# Fitting a nanobody to a nucleotidyltransferase domain

A surface that mixes glutamates, hydrophobic side chains and exposed backbone poses an awkward chemical problem: a binder must cover the nonpolar patches without leaving nearby polar groups buried and unpaired. The site here was such a surface, formed by helices, strands and loops of a nucleotidyltransferase domain-containing protein from Bacteroidota. The binder was a 121-residue nanobody. All structures and effects described below came from computation, and none was measured experimentally.

Target sequence: MNNSEIIRRVKEAALQVDPSAEVILYGSRARGDARKDSDWDILILTSFPVNIVNEEAIREKLYDIELETGESLSTFIYSKKEWQTKQKFTPFYENVGEEGISL

Starting nanobody: QVQLVESGGGLVQAGGSLRLSCAASGFTIRTALMHWYRQAPGKEREWVAAINAAIDYTHYADSVKGRFTISRDNAKNTVYLQMNSLKPEDTAVYYCNVLRYDPGEGIVDYWGQGTQVTVSS

Structure prediction before any mutation:
């Protein structure tokens, strides 16, 4: 399965649970220095507060993608509000800000 | 297709201000990762500022922090660089850049043609 199809399926999975979600690629695949076996580093920013139920709804869809494709997805899920408040000054926030590409 | 057109450069005295514009076409800047770079004669291109519109993140090179501000106008599909307290060492050609994911091509840089900024002492 090619990189365009992986990205399409990941975006679709997030949007099925939250049509307003922002899906961001970061890490080696966003930088352009990924190996063939590199993880897909994904940040999903939801329009609603994250809870156990809605997080698992997204993660179950992503797990299906991993099973079907053999790719490894490394995913963080935050609400947009938490991202812009609690996470704003973390090293992770800065890294995503510098290299993250909206899908 | 994707195009970036810079404008607003010129000659200004030290201590003055200029606002550069980067008009984008072929994509929306609403969620884009965009940069300003500059290149002085005989030097390598250097990063100046970035805006990651998807997450409302801006950051700056130390040499311009506090003097330059990157911003955007989504309605005009334009990114700006407000340059205040200009110094002769800010003299350069300024370039706008966007980094995008293109299906089939991967991560691709797009560059404008540049706009000259000259700061006289």
């Amino acid at each position: 399965m090619n990189n365009s199809e992986i990205i399409r399926r990941v975006k679709e999975a997030a949007l099925q649970v939250d049509p307003s979600a922002e899906v961001i690629l970061y890490g080696s695949r966003a930088r352009g220095d990924a190996r063939k076996d590199s993880d897909w580093d994904i940040l999903i920013l939801t329009s609603f507060p994250v809870n156990i139920v809605n997080e698992e709804a997204i993660r179950e869809k992503l797990y299906d993608i991993e099973l079907e494709t053999g790719e490894s997805l490394s995913t963080f899920i935050y609400s947009k509000k938490e991202w812009q408040t609690k996470q704003k000054f973390t090293p992770f926030y800065e890294n995503v800000g510098e290299e993250g590409i909206s899908l | 297709q994707v195009q970036l057109v810079e404008s607003g450069g010129g000659l200004v005295q030290a201590g003055g201000s200029l606002r550069l514009s980067c008009a984008a076409s072929g994509f929306t800047i609403r969620t884009a990762l965009m940069h300003w770079y500059r290149q002085a004669p005989g030097k390598e291109r250097e990063w100046v500022a970035a805006i990651n519109a998807a997450i409302d993140y801006t950051h700056y090179a130390d040499s311009v922090k506090g003097r330059f501000t990157i911003s955007r106008d989504n309605a005009k599909n334009t990114v700006y660089l407000q340059m205040n307290s200009l110094k002769p060492e800010d003299t350069a050609v300024y370039y706008c850049n966007v980094l995008r994911y293109d299906p089939g091509e991967g991560i691709v840089d797009y560059w404008g043609q540049g706009t000259q900024v000259t700061v006289s002492s």

Residues are numbered sequentially along each chain, without an antibody numbering scheme. In the starting model, the nanobody's CDR2 lay against the target helix running from Tyr93 to Glu99, while CDR3 reached the target's Ser4, Ile7, Ile101 and Leu103. Each variant was built on and compared with the parent, the best design up to that point, and its substitutions were kept only if it came out ahead.

## N52H

N52H in CDR2 was predicted to diminish binding sharply. Asn52 had packed against the target's Gly97 and hydrogen-bonded to the backbone of Val96, Gly97 and Gly100. With histidine, no reliable pose emerged. A small amide suits exposed backbone at the end of a helix, and the larger ring probably could not match its geometry.

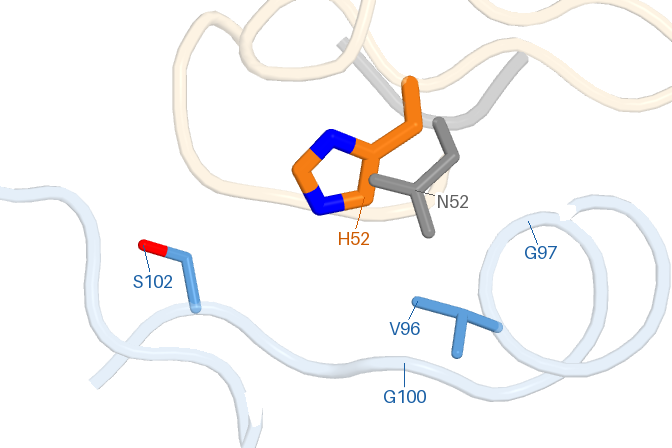
N52H laid onto the parent's pose, with the old side chain gray, the new one orange, and target residues Val96, Gly97, Gly100 and Ser102 blue. Each close-up shows one of several predicted models, with close polar atoms joined by dashes; the description keeps to bonds found in a majority of the models.

## D56F, L99R and P103D

Predicted affinity rose with D56F in CDR2 plus L99R and P103D in CDR3. Asp56 had only grazed the target's Gln84 and Tyr93, whereas Phe56 packed against Gln84 and bonded through its backbone to Tyr93. Arg99 kept the leucine's contact with target Ile101, as its long aliphatic stem allows, and Asp103 turned proline's glancing contact with target Ser4 into a hydrogen bond. No one substitution could be credited, and all three entered the new parent.

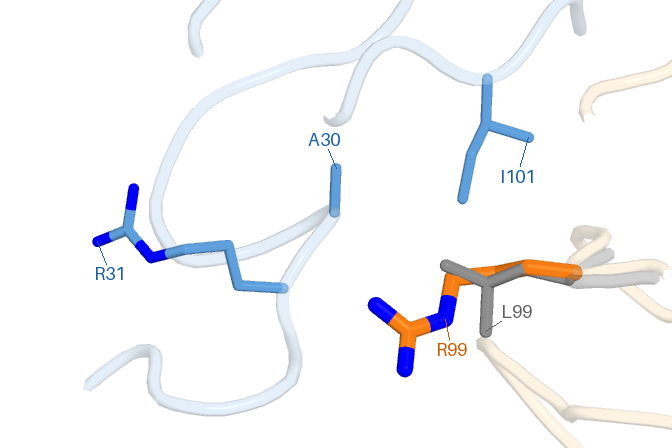
L99R beside target residues Ala30, Arg31 and Ile101.

## I55V, Y57E and G104S

The variant carrying I55V, Y57E and G104S came out behind in the prediction. Val55 retained the isoleucine's packing with the target's Ile24, Trp83 and Val96 but lost Leu45 and Gly97. Glu57 kept the tyrosine's contacts with target Tyr93 and Gly97 but lost Glu94 and Glu98, plausibly through charge repulsion. In CDR3, Gly104 had brushed the target's Ser4, while Ser104 found no stable partner. The cost could not be divided among them.

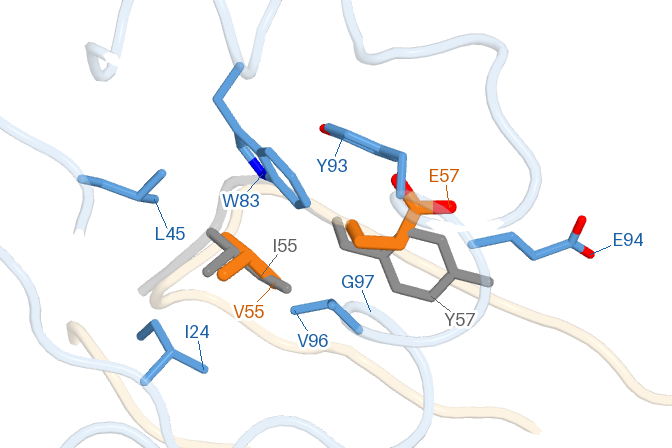
I55V and Y57E among target residues including Ile24, Leu45, Trp83, Tyr93 and Glu94.

## Y101R

Y101R in CDR3 was expected to hurt. Tyr101 had hydrogen-bonded to the target's Ser4 and packed against Ile7 and Leu103, and arginine kept only Ile7. A broad ring probably covered this hydrophobic patch better than a flexible, charged chain. A new hydrogen bond from the nanobody's Tyr57 to target Glu94 did not make up the difference.

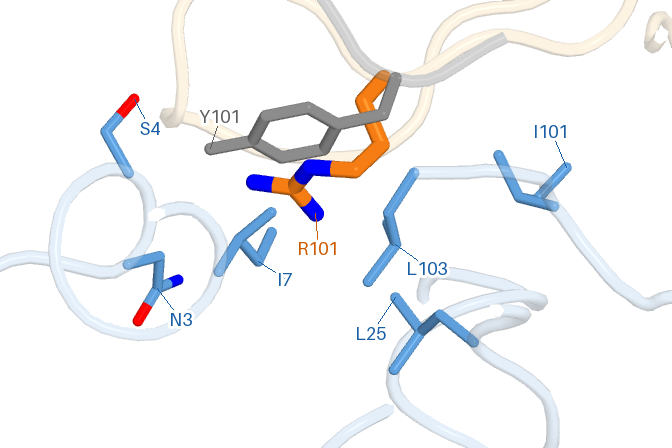
Y101R with target residues including Ser4, Ile7 and Leu103.

## L33Y, F56K and R100G

With L33Y, F56K and R100G, predicted affinity fell steeply and the complex could not be modelled with confidence. In the parent, Leu33 of CDR1 rested on the target's Glu99, Phe56 on Gln84, and Arg100 scarcely reached Ile101. A bulky tyrosine might have crowded the interface, or glycine loosened CDR3, but neither effect was separable from that of the lysine.

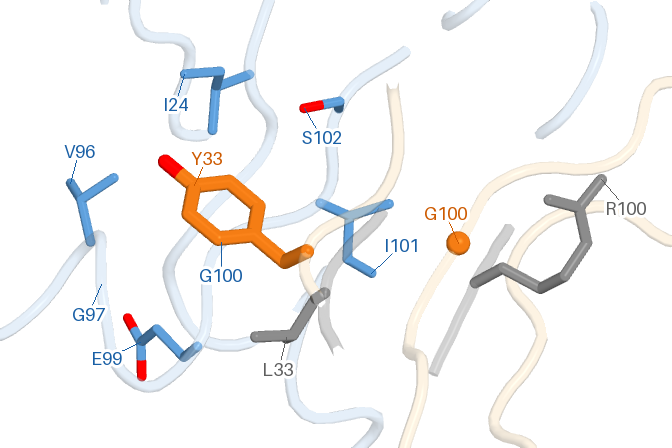
L33Y and R100G near target residues including Glu99, Gly100 and Ile101.

## Y57I and R99K

Together, Y57I and R99K were predicted to diminish binding greatly, leaving no dependable pose. Tyr57 had spanned the target's Tyr93, Glu94, Gly97 and Glu98, and Arg99 had lain against Ile101. Glycine leaves a flat opening on a helix, which a ring may fill better than branched isoleucine, although lysine's lack of a guanidinium could also have mattered.

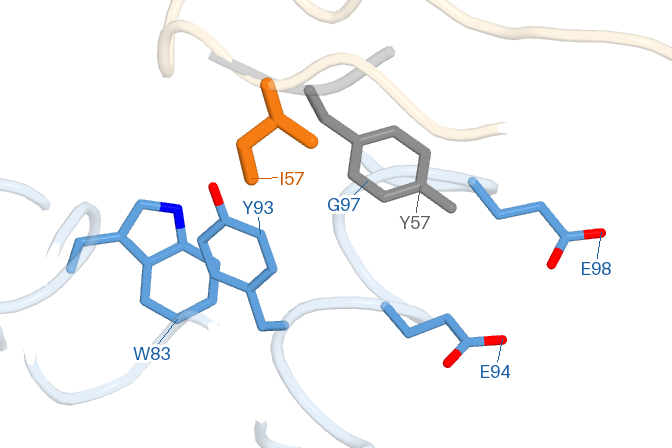
Y57I against target residues including Tyr93, Glu94, Gly97 and Glu98.

## L33T

On its own, L33T put the design far behind in the prediction. Leu33 had packed against the target's Glu99, and with threonine the nanobody had no convincing placement. Glutamate offers methylene groups as well as a charge, and the shorter, more polar threonine may have failed to cover them. One modest contact hardly explained so large a loss.

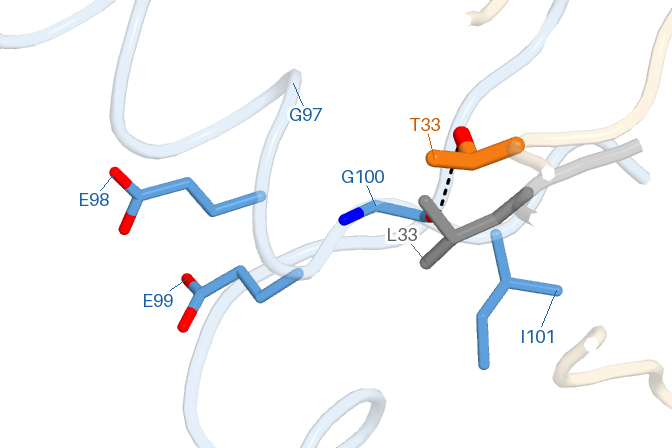
L33T near the target stretch from Gly97 to Ile101.

## F56I

F56I was predicted to boost binding and gave the next parent. Isoleucine, like phenylalanine, packed against the target's Gln84 and bonded through its backbone to Tyr93. The differences lay elsewhere: the nanobody's Asn52 bonded to the backbone of target Val96 and its Gly104 to target Ser4, while its Ile55 lost packing with Ile24 and a backbone bond to Trp83. The gain may therefore have reflected a small reseating of the loops.

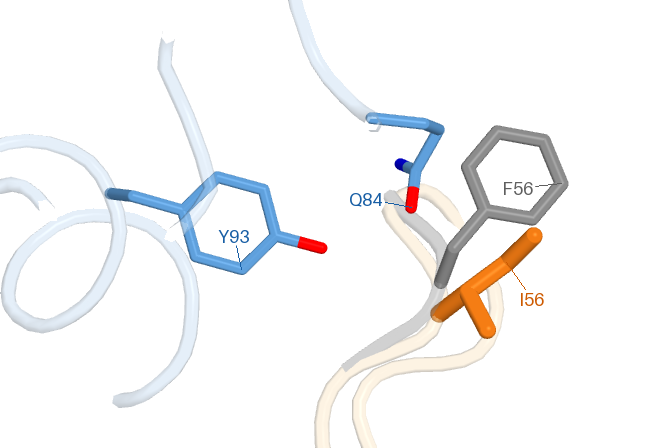
F56I beside target residues Gln84 and Tyr93.

## Y57N and I107W

Pairing Y57N with I107W was expected to hurt badly, and no trustworthy pose was found. Asparagine offered much less surface than Tyr57 had laid along the target helix. In CDR3, Ile107 had packed against the target's Ala30 and Ile101, where tryptophan may have been too large. Either could have been responsible.

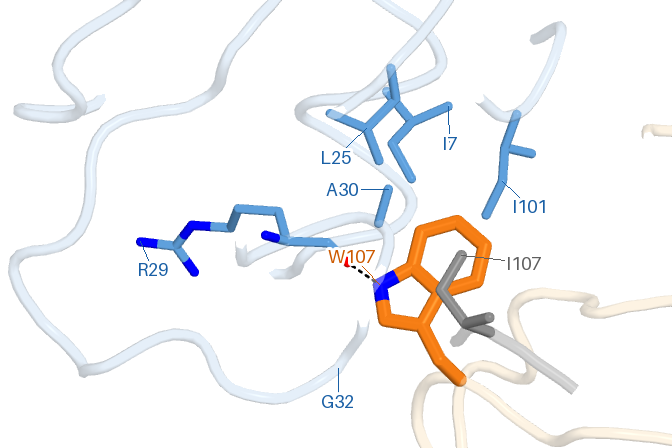
I107W among target residues including Arg29, Ala30 and Ile101.

## R99K and G104D

Predicted affinity dropped heavily with R99K and G104D, and the binding mode became uncertain. In this parent, Arg99 both packed on target Ile101 and hydrogen-bonded to the backbone of Ala30 and Arg31, a bridge that lysine's single amino group would make less easily. Gly104 had bonded through its backbone to target Ser4, and aspartate might have strained the loop. Lysine had now appeared in two heavy losses, though never alone.

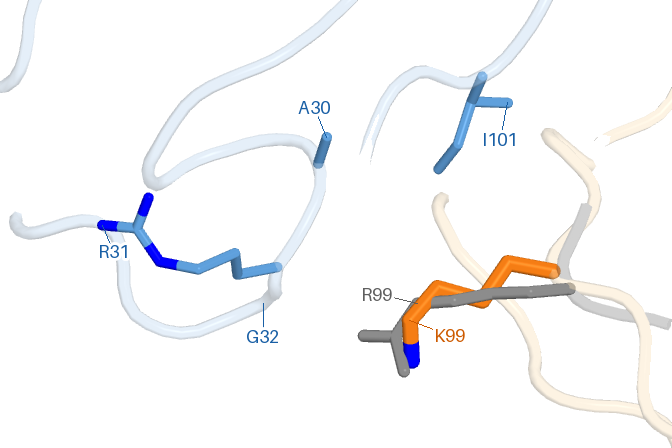
R99K beside target residues Ala30, Arg31, Gly32 and Ile101.

## A54R

A54R in CDR2 came out far behind in the prediction. Ala54 had packed against Glu22 on a target strand, so arginine might have seemed a natural salt-bridge partner. Yet the variant had no credible pose, suggesting too little room for a long side chain, however suitable its charge.

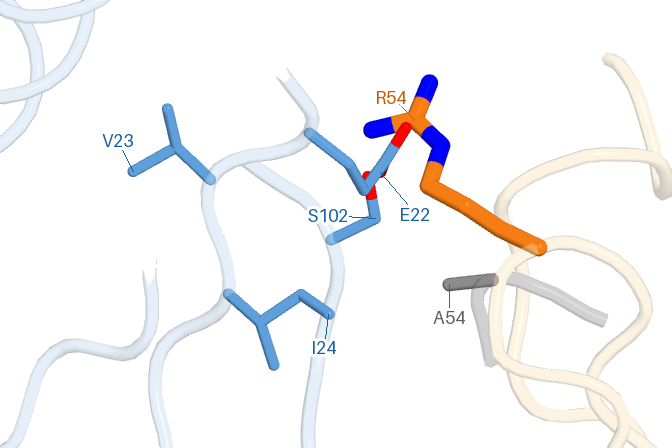
A54R laid onto the parent's pose, near target residues Glu22, Val23, Ile24 and Ser102.

## T31Y and L33I

The CDR1 pair T31Y and L33I was predicted to diminish binding severely, and the pose could no longer be assigned. Thr31 had contacted the target's Glu22, and Leu33 its Glu99. Isoleucine keeps leucine's size but branches nearer the backbone, as threonine does, so shape may have mattered at position 33. Crowding by Tyr31 was also possible.

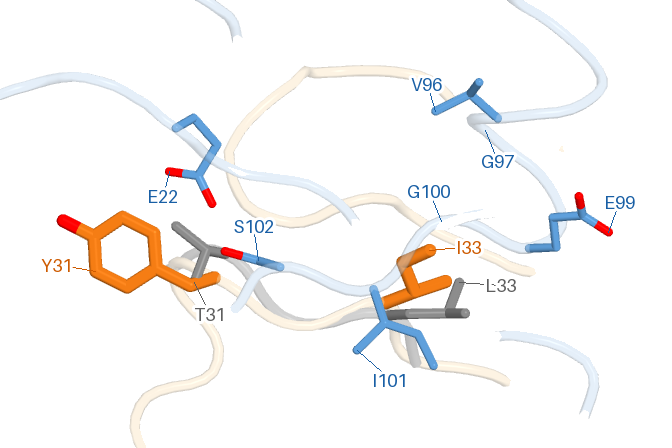
L33I and T31Y laid onto the parent's pose, with target residues including Glu22, Glu99 and Ile101.

## I55V and I56R

Predicted affinity rose with I55V and I56R, and both were carried forward. Ile55 had packed against the target's Trp83, Tyr93, Val96 and Gly97, whereas valine packed only on Trp83. Arg56 preserved the isoleucine's contact with Gln84, and both positions kept their backbone bonds to Tyr93. The contacts did not explain the gain, but valine was evidently tolerable in this setting.

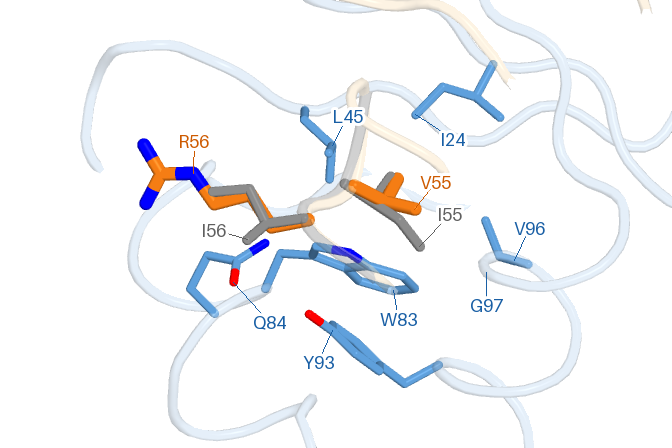
I55V and I56R with target residues including Trp83, Gln84, Tyr93 and Val96.

## A54L and G104V

A54L with G104V was expected to hurt considerably. Leu54 packed against the target's Ile24 and Ser102 in place of alanine's partner Glu22, while the neighboring Arg56 lost its backbone bond to target Tyr93. Val104 only skimmed target Ser4, to which glycine had bonded, although the nanobody's Asp103 gained a backbone bond there. As with arginine, extra bulk at position 54 may have displaced CDR2, but the valine could have shared the blame.

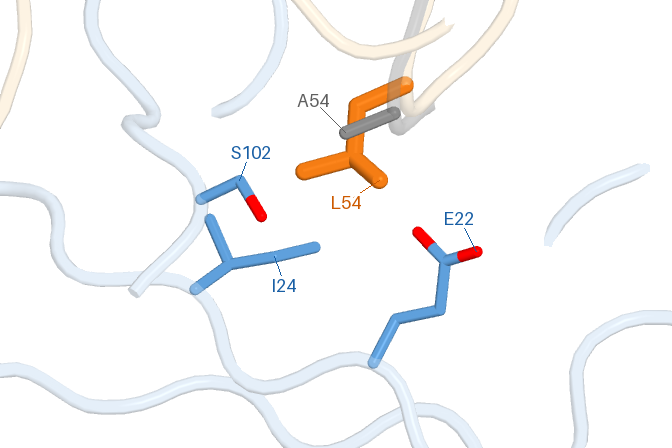
A54L beside target residues Glu22, Ile24 and Ser102.

## I107S

I107S came out behind in the prediction. Serine still touched the target's Ala30 and added a hydrogen bond to its backbone, but gave up the isoleucine's packing against Ile101. The bonds from the nanobody's Arg99 to target Arg31 and from its Gly104 to target Ser4 also disappeared. A new polar contact was apparently poor compensation for hydrophobic cover.

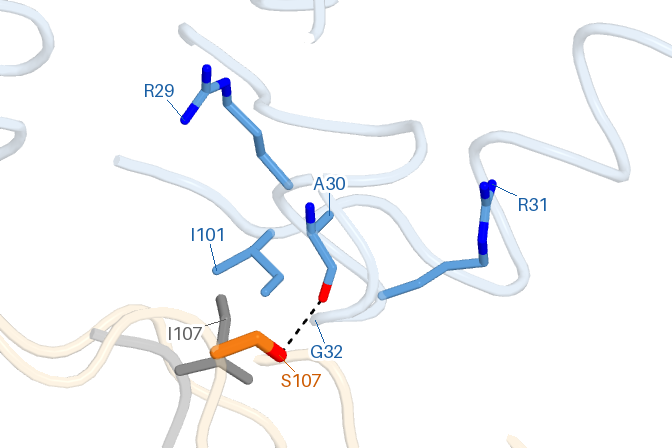
I107S among target residues including Ala30, Arg31 and Ile101.

## R100V and E105L

R100V and E105L in CDR3 left predicted affinity essentially unchanged, so the parent stayed. Arginine and valine alike hardly reached the target's Ile101, and neither residue at position 105 had a lasting contact. The nanobody's Val55 gained a backbone bond to target Trp83, while the same Arg99 and Gly104 bonds vanished as with I107S, suggesting that those two were dispensable.

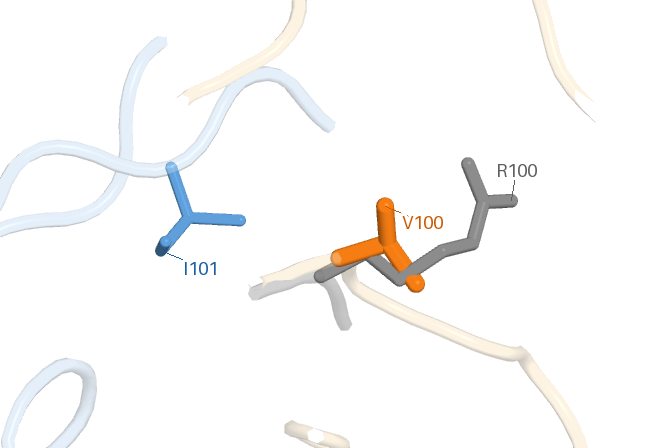
R100V near target residue Ile101.

## Y57R and G104A

Predicted affinity fell a long way with Y57R and G104A, and no secure pose remained. Tyr57 had packed against the target's Tyr93, Glu94, Gly97 and Glu98, and Gly104 had bonded to Ser4. Arginine offered a charge complementary to those glutamates, but perhaps not the ring's fit. Alanine might also have restricted the CDR3 backbone.

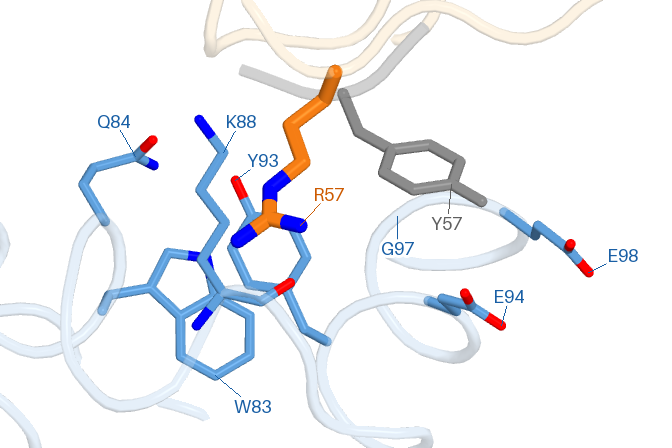
Y57R laid onto the parent's pose, with target residues including Tyr93, Glu94, Gly97 and Glu98.

## L33I, Y101F and I107R

The combination of L33I, Y101F and I107R was predicted to diminish binding markedly and yielded no well-defined complex. It disturbed three packing sites: Leu33 on the target's Glu99, Tyr101 on Ile7 and Leu103, and Ile107 on Ala30 and Ile101. Phenylalanine kept the ring, so reshaping position 33 or placing a charge at 107 seemed likelier causes, though none was isolated.

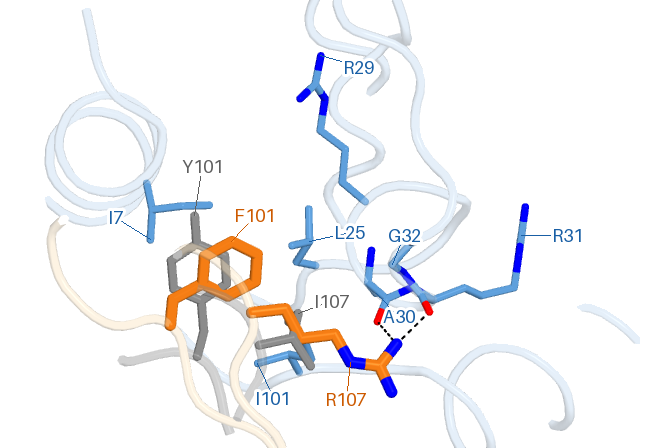
Y101F and I107R among target residues including Ile7, Arg29, Ala30 and Ile101.

## R56F and R100V

R56F with R100V came out ahead in the prediction, and both were kept. Phe56 retained the arginine's contacts with the target's Gln84 and Tyr93 and added packing against Lys80, while position 100 stayed marginal. The nanobody also gained a salt bridge from Arg30 to target Glu22, packing from Leu33 to Ile101, and a backbone bond from Val55 to Trp83. Its Asn52, Arg99 and Gly104 each lost a hydrogen bond.

The earlier neutral result with R100V pointed toward phenylalanine as the contributor, without proving it. Since isoleucine had previously outperformed phenylalanine here, the preference probably depended on context, perhaps on the adjacent Val55.

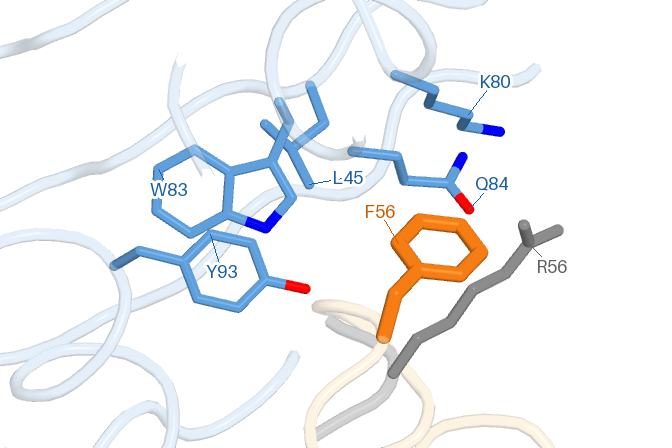
R56F with target residues including Lys80, Trp83, Gln84 and Tyr93.

## The resulting design

This last variant was the best overall, with a confidently modelled interface and predicted binding far better than at the start. It differed from the starting nanobody by I55V, D56F, L99R, R100V and P103D.

Final nanobody: QVQLVESGGGLVQAGGSLRLSCAASGFTIRTALMHWYRQAPGKEREWVAAINAAVFYTHYADSVKGRFTISRDNAKNTVYLQMNSLKPEDTAVYYCNVRVYDDGEGIVDYWGQGTQVTVSS

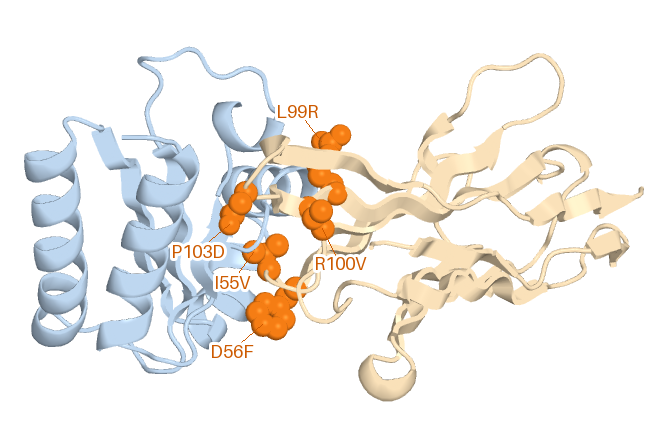
The whole final complex, with the target pale blue, the nanobody pale orange, and side chains that differ from the start as orange spheres.

## What this target wants from a binder

The predictions favored a close-fitting CDR2, with the small amide of Asn52 against the backbone of target Gly97 and Gly100, alanine at 54, and valine or isoleucine at 55 against Trp83. Position 56 accepted varied side chains that could lie along target Gln84, ending with phenylalanine. Tyr57 covered the target helix from Tyr93 to Glu98, and every variant replacing it fell behind, although each carried other substitutions.

Outside CDR2, the models favored Leu33 against target Glu99 and Ile101, Tyr101 over Ile7 and Leu103, and Ile107 against Ala30 and Ile101. Keeping Arg99 beside target Ile101 and glycine at 104 was also favored, on less direct evidence, whereas nanobody positions 100 and 105 appeared permissive.

The predictions argued against enlarging residues 52 or 54, trading the hydrophobic side chains at 33 or 107 for small polar ones, and replacing the ring at 101 with a charged chain. Even beside the target's glutamates, fit appeared to count for more than an added positive charge.